# Side-chain replacements in a nanobody against Pontibacillus FliJ

The target was the flagellar FliJ protein from Pontibacillus.

Target sequence: MADIATFHKLLQLKETDKNVAHKIYQESIEEFEQVATTMYELLKKKEQAEEYYQHQLQQSTQVTELHMTHNYIEQLNKQITQMQSSVQEARNHMENKQEELTFAHVEMKKYEKIIDRKEHNLYSLQMENEKKQMDEISMQQFISQGNR

Starting nanobody, numbered sequentially along the chain: QVQLQESGGGLVQAGGSLRLSCAASGNDIRGYVMGWYRQAPGKERELVASISYRGRTNYADSVKGRFTISRDNAKNTVYLQMNSLKPEDTAVYYCAAGLPVFVGGTLVMAPGNNYWGQGTQVTVSS

A model of the two together, with the target as the first chain:
């Protein structure tokens, strides 16, 4: 009984570990989504700026305005390059946290299985002891009635 | 074009509190990390606190437990609640906003191409 109660407390601790790992994994997903969304928006802005630049080339556009659009596209390219490595780093971090969650979940399940086995063994021992007790009562009754 | 406007700076006695606000105008900063830097005379500008669009915060060790950053995305406004102020906190405080980059296990402002406010003076007297 005390051993089973102790293992239930350990299971509760492992469940807490799993819940913490789950929260950390969820946060890593949100972080990945933020950088991925930012990258997507930059790519959209670049596409629009490139389309506008081509429109300007087809017209009598001042050289200063062409230079401004070109510089904007170059700024977007620098930001996109920076975000590419950031997205990969966030993905790797997210995958690492997923592995940590999987580990914590497996550890929790090991303790659940230990408790199940201990409860089964206790039940089996209890049933064996009850059988022995009943056998002893029957023998005592037989002896008492036969001697006398 | 994004402009950042700080408010709430001033003179305060040591142990006192101030609340800084930074309002952003010019709209296309959804998803940006926002935050506060400070620069004391003769020192380099340093990060005080930052907050991602979804509310993940980072603090300099020197202000942990005393300063709280928060963000109201509907108003495009970030706040810095400064409690238990010390003379060492005396500086010009700058609001900043930048692209979110993932470095070292957390979201921070990208280096370069950040938006900056004009700064607000915080002076803590003994």
């Amino acid at each position: 009984m005390a051993d089973i109660a102790t293992f239930h407390k350990l299971l509760q601790l492992k469940e807490t570990d799993k819940n913490v790992a789950h929260k950390i994994y969820q946060e890593s997903i949100e972080e990945f989504e933020q950088v991925a969304t930012t990258m997507y928006e930059l790519l959209k802005k670049k596409e629009q700026a490139e389309e506008y630049y081509q429109h300007q080339l087809q017209q009598s556009t001042q050289v200063t305005e062409l230079h401004m659009t070109h510089n904007y596209i170059e700024q977007l390219n620098k930001q996109i390059t920076q975000m590419q490595s950031s997205v990969q780093e966030a993905r790797n971090h997210m995958e690492n946290k997923q592995e940590e969650l999987t580990f914590a979940h497996v550890e929790m399940k090991k303790y659940e299985k230990i408790i199940d086995r201990k409860e089964h063994n206790l039940y089996s021992l209890q049933m064996e002891n009850e059988k022995k007790q009943m056998d002893e009562i029957s023998m005592q009754q037989f002896i008492s009635q036969g001697n006398r | 074009q994004v402009q950042l406007q700080e408010s709430g700076g001033g003179l305060v006695q040591a142990g006192g509190s101030l609340r800084l606000s930074c309002a952003a105008s010019g709209n296309d900063i959804r998803g940006y990390v926002m935050g506060w830097y400070r620069q004391a005379p003769g020192k380099e500008r340093e990060l005080v606190a930052s907050i991602s669009y979804r509310g993940r915060t980072n603090y300099a060790d020197s202000v942990k437990g005393r300063f709280t950053i928060s963000r109201d995305n509907a108003k495009n406004t970030v706040y810095l609640q400064m409690n238990s102020l010390k003379p060492e906190d005396t500086a010009v405080y700058y609001c900043a906003a930048g692209l979110p980059v993932f470095v070292g296990g957390t979201l921070v402002m990208a280096p370069g191409n950040n938006y900056w406010g004009q700064g607000t003076q915080v002076t803590v007297s003994s």

All structures and all effects of sequence changes described here were computed, not measured.

## Step 1: D28R + F102V

With D28R + F102V, the nanobody was predicted to bind worse than the starting design, which remained the running best.

Phe102, in the binder's CDR3, had packed against the target's Glu31, Glu89, Ala90 and His93 and made a backbone hydrogen bond to Ser86. The variant settled into a different pose, where Val102 made only a backbone hydrogen bond to the target's Thr37. In CDR1, Asp28 had just grazed the target's Lys45, whereas Arg28 lay near the target's Arg91, a charge of the same sign. Lost aromatic packing and charge repulsion were both plausible costs, but their shares could not be separated.

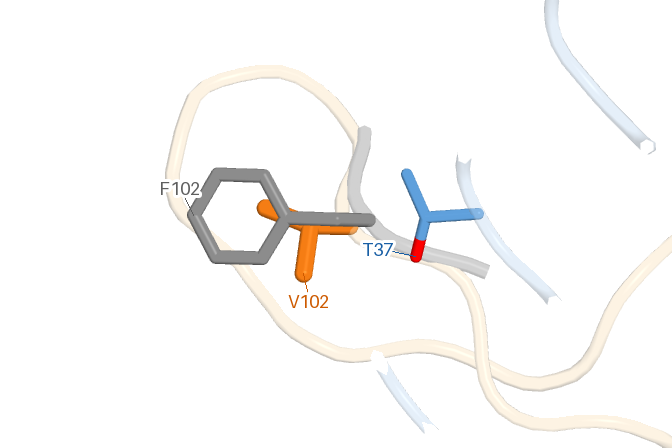
F102V near the target's Thr37, with the old binder laid onto the new pose, the old side chain in gray, the new one in orange and target residues in blue. These views use one predicted model apiece and draw its polar contacts as dashes; the text goes by what most predictions agree on, which may be fewer bonds.

## Step 2: A110T

A110T was predicted to be strongly deleterious and was dropped.

Ala110 in CDR3 had only brushed the target's Gln82, and the threonine variant could not be placed reliably on the target. So slight a contact did not explain the loss, although a branched side chain may have disturbed the loop's shape.

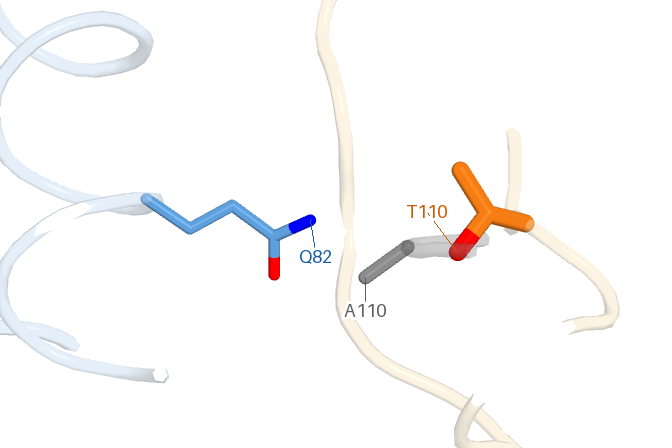
A110T beside the target's Gln82, overlaid on the earlier design's pose.

## Step 3: R54Q

Computed binding fell sharply with R54Q, leaving the running best unchanged.

Arg54 in CDR2 had lain against the target's Glu30 and Gln34 and formed a salt bridge with Glu33. Glutamine can still make hydrogen bonds, but it is shorter and uncharged, and the variant had no dependable pose. This acidic stretch of helix probably favored a long, positive side chain.

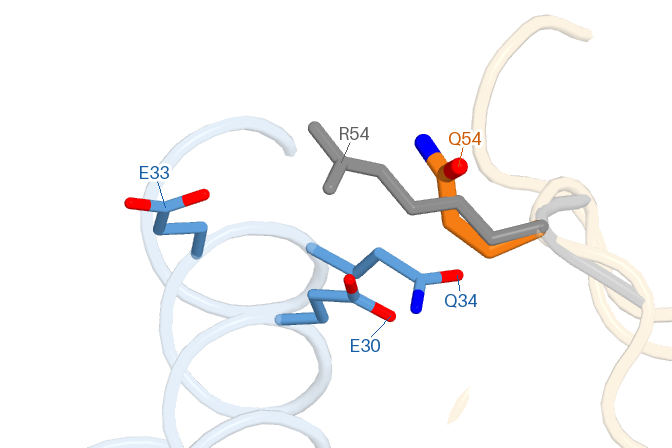
R54Q with the target's Glu30, Glu33 and Gln34, shown in the earlier design's pose.

## Step 4: G105F

The G105F variant was predicted to bind far worse and was set aside.

Gly105 in CDR3 had made only marginal contact with the target's Glu31 and His93. With phenylalanine there, no convincing complex emerged. A nearby surface does not guarantee room for a ring, and glycine also permits backbone angles that other residues resist, so crowding or loop strain could have been responsible.

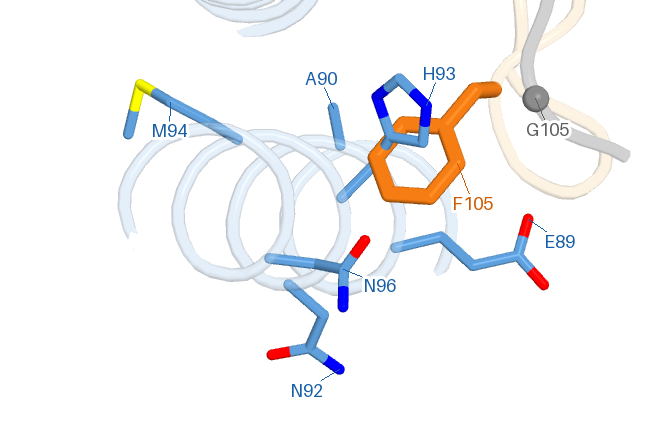
G105F superimposed on the earlier pose, near target residues including Glu89, Ala90 and His93.

## Step 5: P100Y + F102N

Together, P100Y + F102N lowered computed binding steeply, and neither was kept.

In CDR3, Pro100 had rested on the target's Thr38, while Phe102 had spanned Glu31, Glu89, Ala90 and His93. The pair exchanged a compact, rigid residue for a bulky one and a broad aromatic face for a small amide. The variant's placement became uncertain, and either replacement might have caused that.

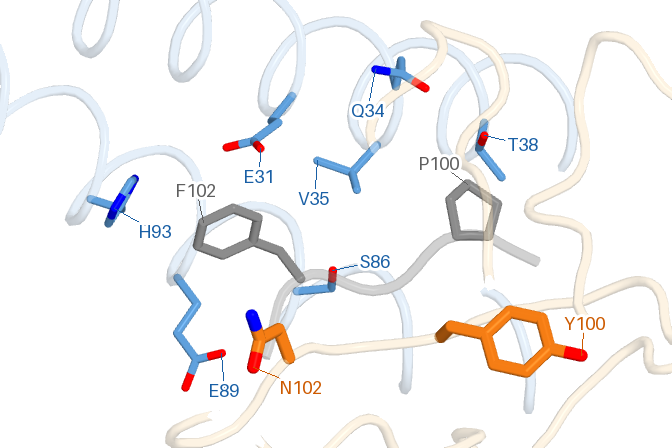
P100Y + F102N on the earlier pose, with target residues including Glu31, Thr38, Glu89 and His93.

## Step 6: P100I

On its own, P100I was predicted to be highly deleterious, so proline stayed.

Isoleucine offered a hydrophobic side chain in place of the ring that had met the target's Thr38, yet no reliable pose was found. Hydrophobicity alone thus appeared insufficient. Proline's compact shape, or its restraint of the CDR3 backbone, may have mattered more.

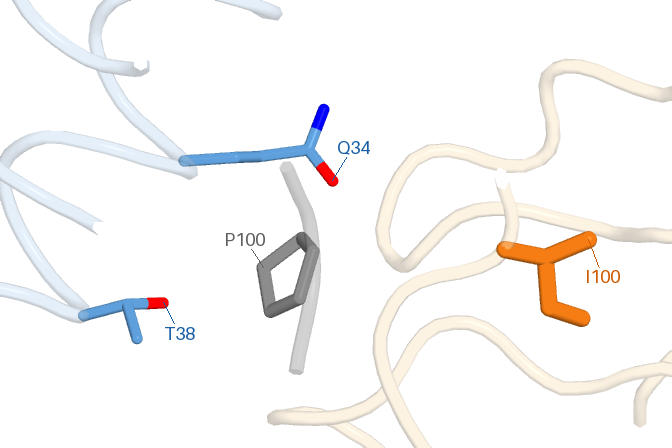
P100I next to the target's Gln34 and Thr38, laid onto the earlier pose.

## Step 7: L99M

L99M brought a large drop in computed binding and was discarded.

Leu99 in CDR3 had packed against the target's Gln79. Methionine is similar in size and also nonpolar, but it is unbranched and more flexible, and the variant lacked a well-defined position on the target. That one contact hardly accounted for such sensitivity, which hinted at a need for leucine's particular shape.

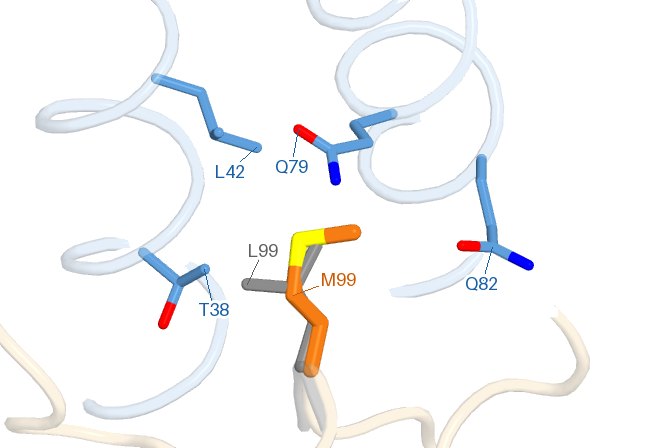
L99M in the earlier pose, among the target's Thr38, Leu42, Gln79 and Gln82.

## Step 8: L99Y + G105S

The nanobody carrying L99Y + G105S was predicted to bind much worse than the running best, still the starting design.

Tyrosine put a large ring where the binder's Leu99 had met the target's Gln79, and serine added a small polar group where Gly105 had skimmed Glu31 and His93. No trustworthy pose resulted. Both CDR3 positions had already seemed sensitive, so the loss could not be assigned to either.

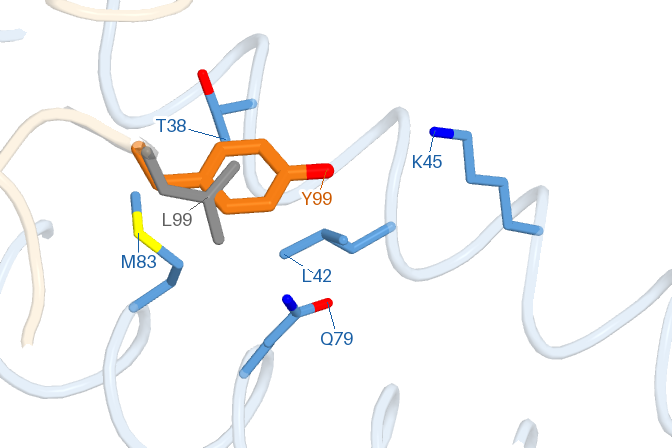
L99Y overlaid on the earlier pose, with the target's Thr38, Leu42, Lys45, Gln79 and Met83.

## Step 9: R56S

Computed binding went far down with R56S, and arginine was retained.

Arg56 in CDR2 had packed on the target's Glu27 and formed salt bridges with both Glu27 and Glu31. Serine has neither the reach nor the charge to do this, and the variant could not be docked with confidence. As at binder position 54, charge pairing with the target's glutamates appeared important.

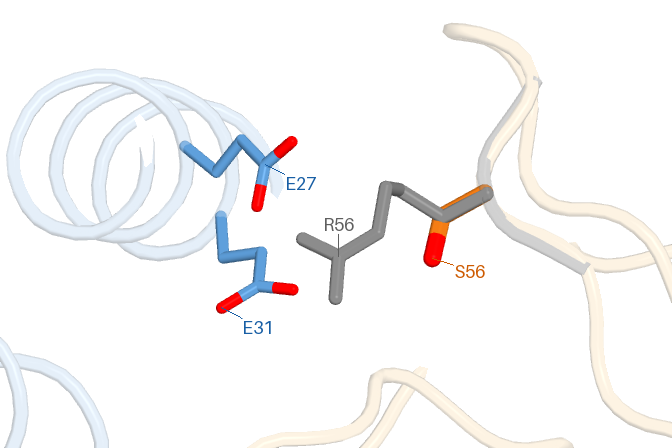
R56S facing the target's Glu27 and Glu31, superimposed on the earlier pose.

## Step 10: R56W + L99F

R56W + L99F was predicted to be severely deleterious and was not carried forward.

Tryptophan provided bulk at binder position 56 but could not reproduce the salt bridges to the target's Glu27 and Glu31. Phenylalanine replaced the leucine lying against the target's Gln79 with a flat ring. The variant had no credible pose, in keeping with earlier losses at both positions, though neither replacement was isolated.

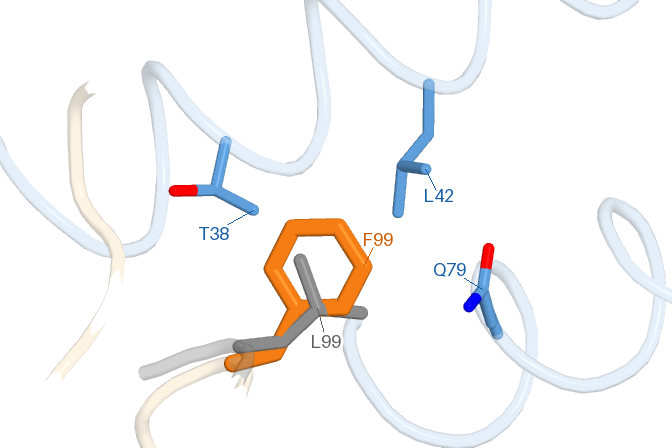
L99F with the target's Thr38, Leu42 and Gln79, placed in the earlier pose.

## Step 11: L99P

With L99P, the nanobody was predicted to bind far worse, and the running best stood.

Proline shortened the side chain that had reached the target's Gln79 and constrained the backbone directly before the binder's Pro100. The complex was again poorly defined. Flexible, aromatic and cyclic alternatives had all accompanied large losses, suggesting that leucine's fit mattered beyond its nonpolar character.

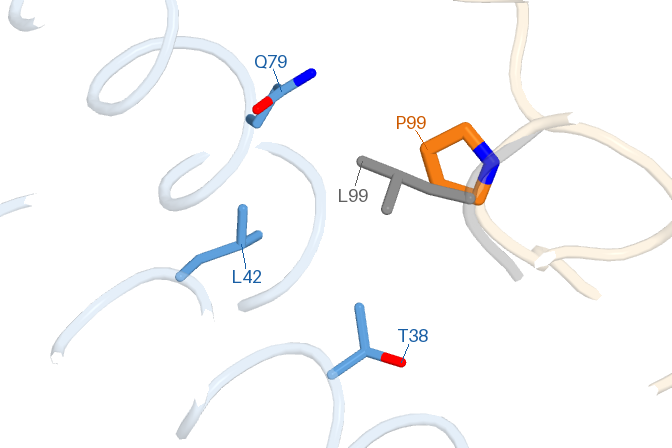
L99P near the target's Thr38, Leu42 and Gln79, overlaid on the earlier pose.

## Step 12: V103T

V103T was predicted to be beneficial, and this variant became the running best.

Val103 in CDR3 had made only glancing contact with the target's Glu89, and Thr103 did the same, so the contacts did not explain the gain. Threonine keeps valine's branched shape while exchanging a methyl for a hydroxyl, which may have suited a position at the edge of a charged surface.

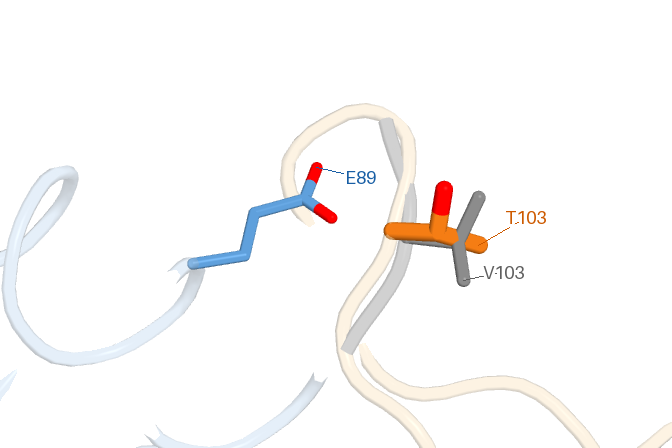
V103T beside the target's Glu89.

## Step 13: G31I + V108L

Computed binding went up when G31I + V108L was added to the V103T design, giving a new running best with all three replacements.

In CDR1, Gly31 had scarcely reached the target's Thr38. Ile31 packed against Thr38 and Glu41 and made a backbone hydrogen bond to Thr38. A nonpolar side chain can suit such a polar surface by resting on threonine's methyl group and the carbon stem of glutamate. Position 108 in CDR3 had no consistent target contact as either valine or leucine.

Nearby, the binder's Arg30 gained a backbone hydrogen bond to the target's Gln34, and its Asp28 now packed on Lys45, though also close to the like charge of Glu41. In CDR3, Val101 lost its packing on the target's Gln82 and Ser86. Closer engagement of CDR1 was a plausible source of the gain, but an indirect effect of Leu108 could not be excluded.

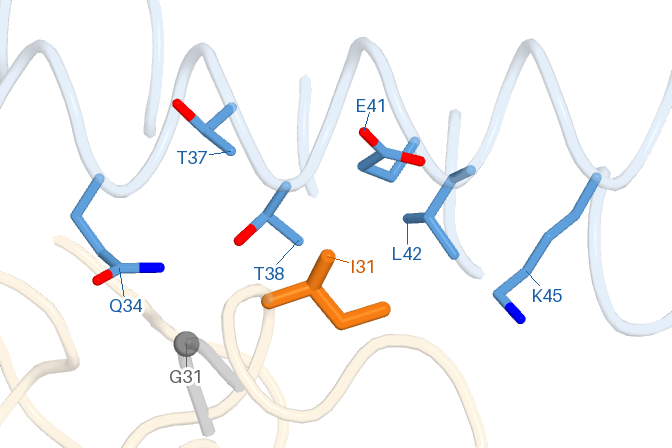
G31I among the target's Gln34, Thr37, Thr38, Glu41, Leu42 and Lys45.

## Step 14: R30K + N58Y

R30K + N58Y was predicted to be essentially neutral, and the running best was kept without it.

Arg30 in CDR1 had formed a salt bridge with the target's Glu41. Lys30 lost that bridge but preserved the backbone hydrogen bond to Gln34, which needs no particular side chain. Neither Asn58 nor Tyr58 in CDR2 touched the target consistently, and the binder's Arg54 stopped packing on Gln34. The lost contacts were apparently dispensable, unless the two replacements offset each other.

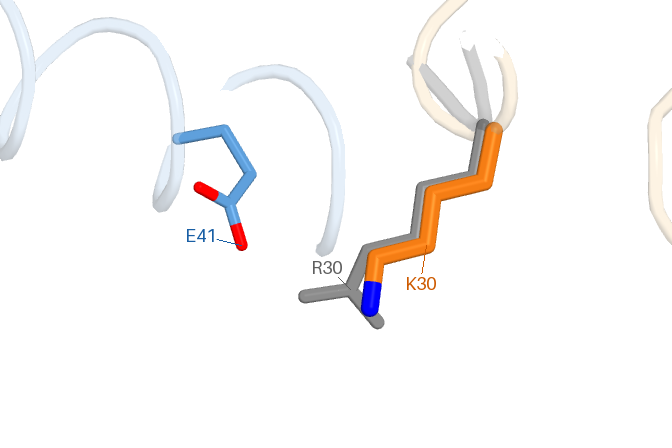
R30K near the target's Glu41.

## Step 15: F102K

The F102K variant was predicted to bind far worse than the running best and was rejected.

Phe102 in CDR3 had packed against the target's Glu31, Ser86, Glu89, Ala90 and His93, with a backbone hydrogen bond to Ser86. Lysine might seem a good match for those glutamates, but it yielded no reliable pose. Read alongside the valine and asparagine variants, which each carried a second replacement, this suggested that the site favored a broad nonpolar ring over charge pairing.

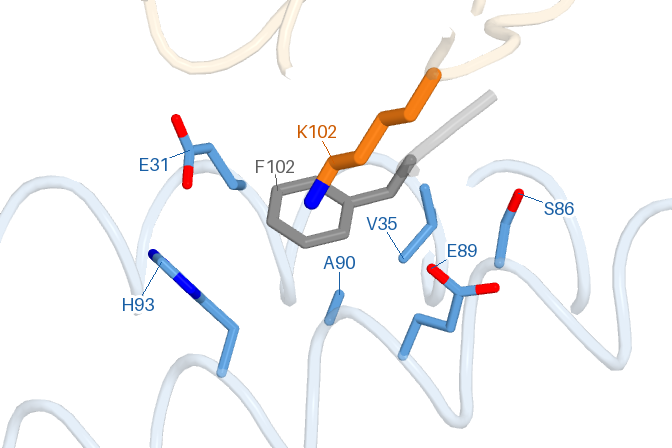
F102K laid onto the earlier pose, with the target's Glu31, Val35, Ser86, Glu89, Ala90 and His93.

## What the predictions favored against FliJ

The best design overall carried G31I + V103T + V108L. It was predicted to bind far better than the start, with moderate confidence in its modelled interface.

Final nanobody sequence: QVQLQESGGGLVQAGGSLRLSCAASGNDIRIYVMGWYRQAPGKERELVASISYRGRTNYADSVKGRFTISRDNAKNTVYLQMNSLKPEDTAVYYCAAGLPVFTGGTLLMAPGNNYWGQGTQVTVSS

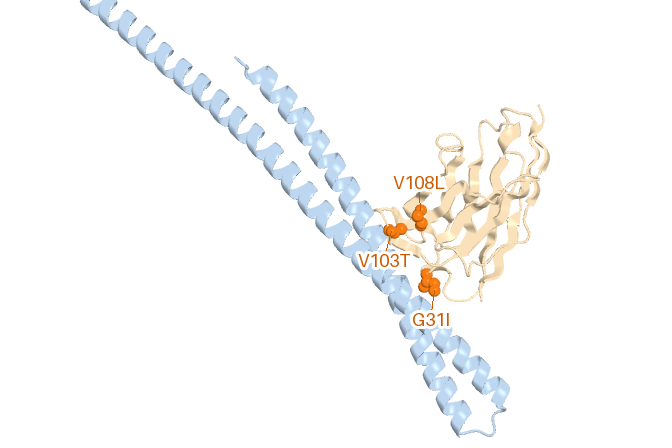
The final complex, with the target in pale blue, the binder in pale orange and the side chains that differ from the start as orange spheres.

Against this helical surface, the predictions favored long, positive side chains at binder positions 54 and 56, facing the target's acidic stretch from Glu27 to Glu33. Arg56 kept its salt bridges to Glu27 and Glu31 in the final model, while Arg54 packed on Glu33 and Gln34.

In CDR3, they favored closely fitting nonpolar residues: Leu99 against the target's Gln79, Pro100 against Gln34, Val35, Thr38 and Met83, and Phe102 across the patch from Glu31 to His93. The binder's Leu107 also packed on Glu31 and Gln34 but was never varied. At the margin, threonine was preferred to valine at position 103. In CDR1, the favored design placed Ile31 on the target's Thr38 and Glu41, a replacement tested only together with Leu108.

The predictions argued against removing the CDR2 charges, reshaping Leu99 or Pro100, giving up the ring of Phe102, or enlarging Gly105 and Ala110, even though those two small residues hardly touched the target.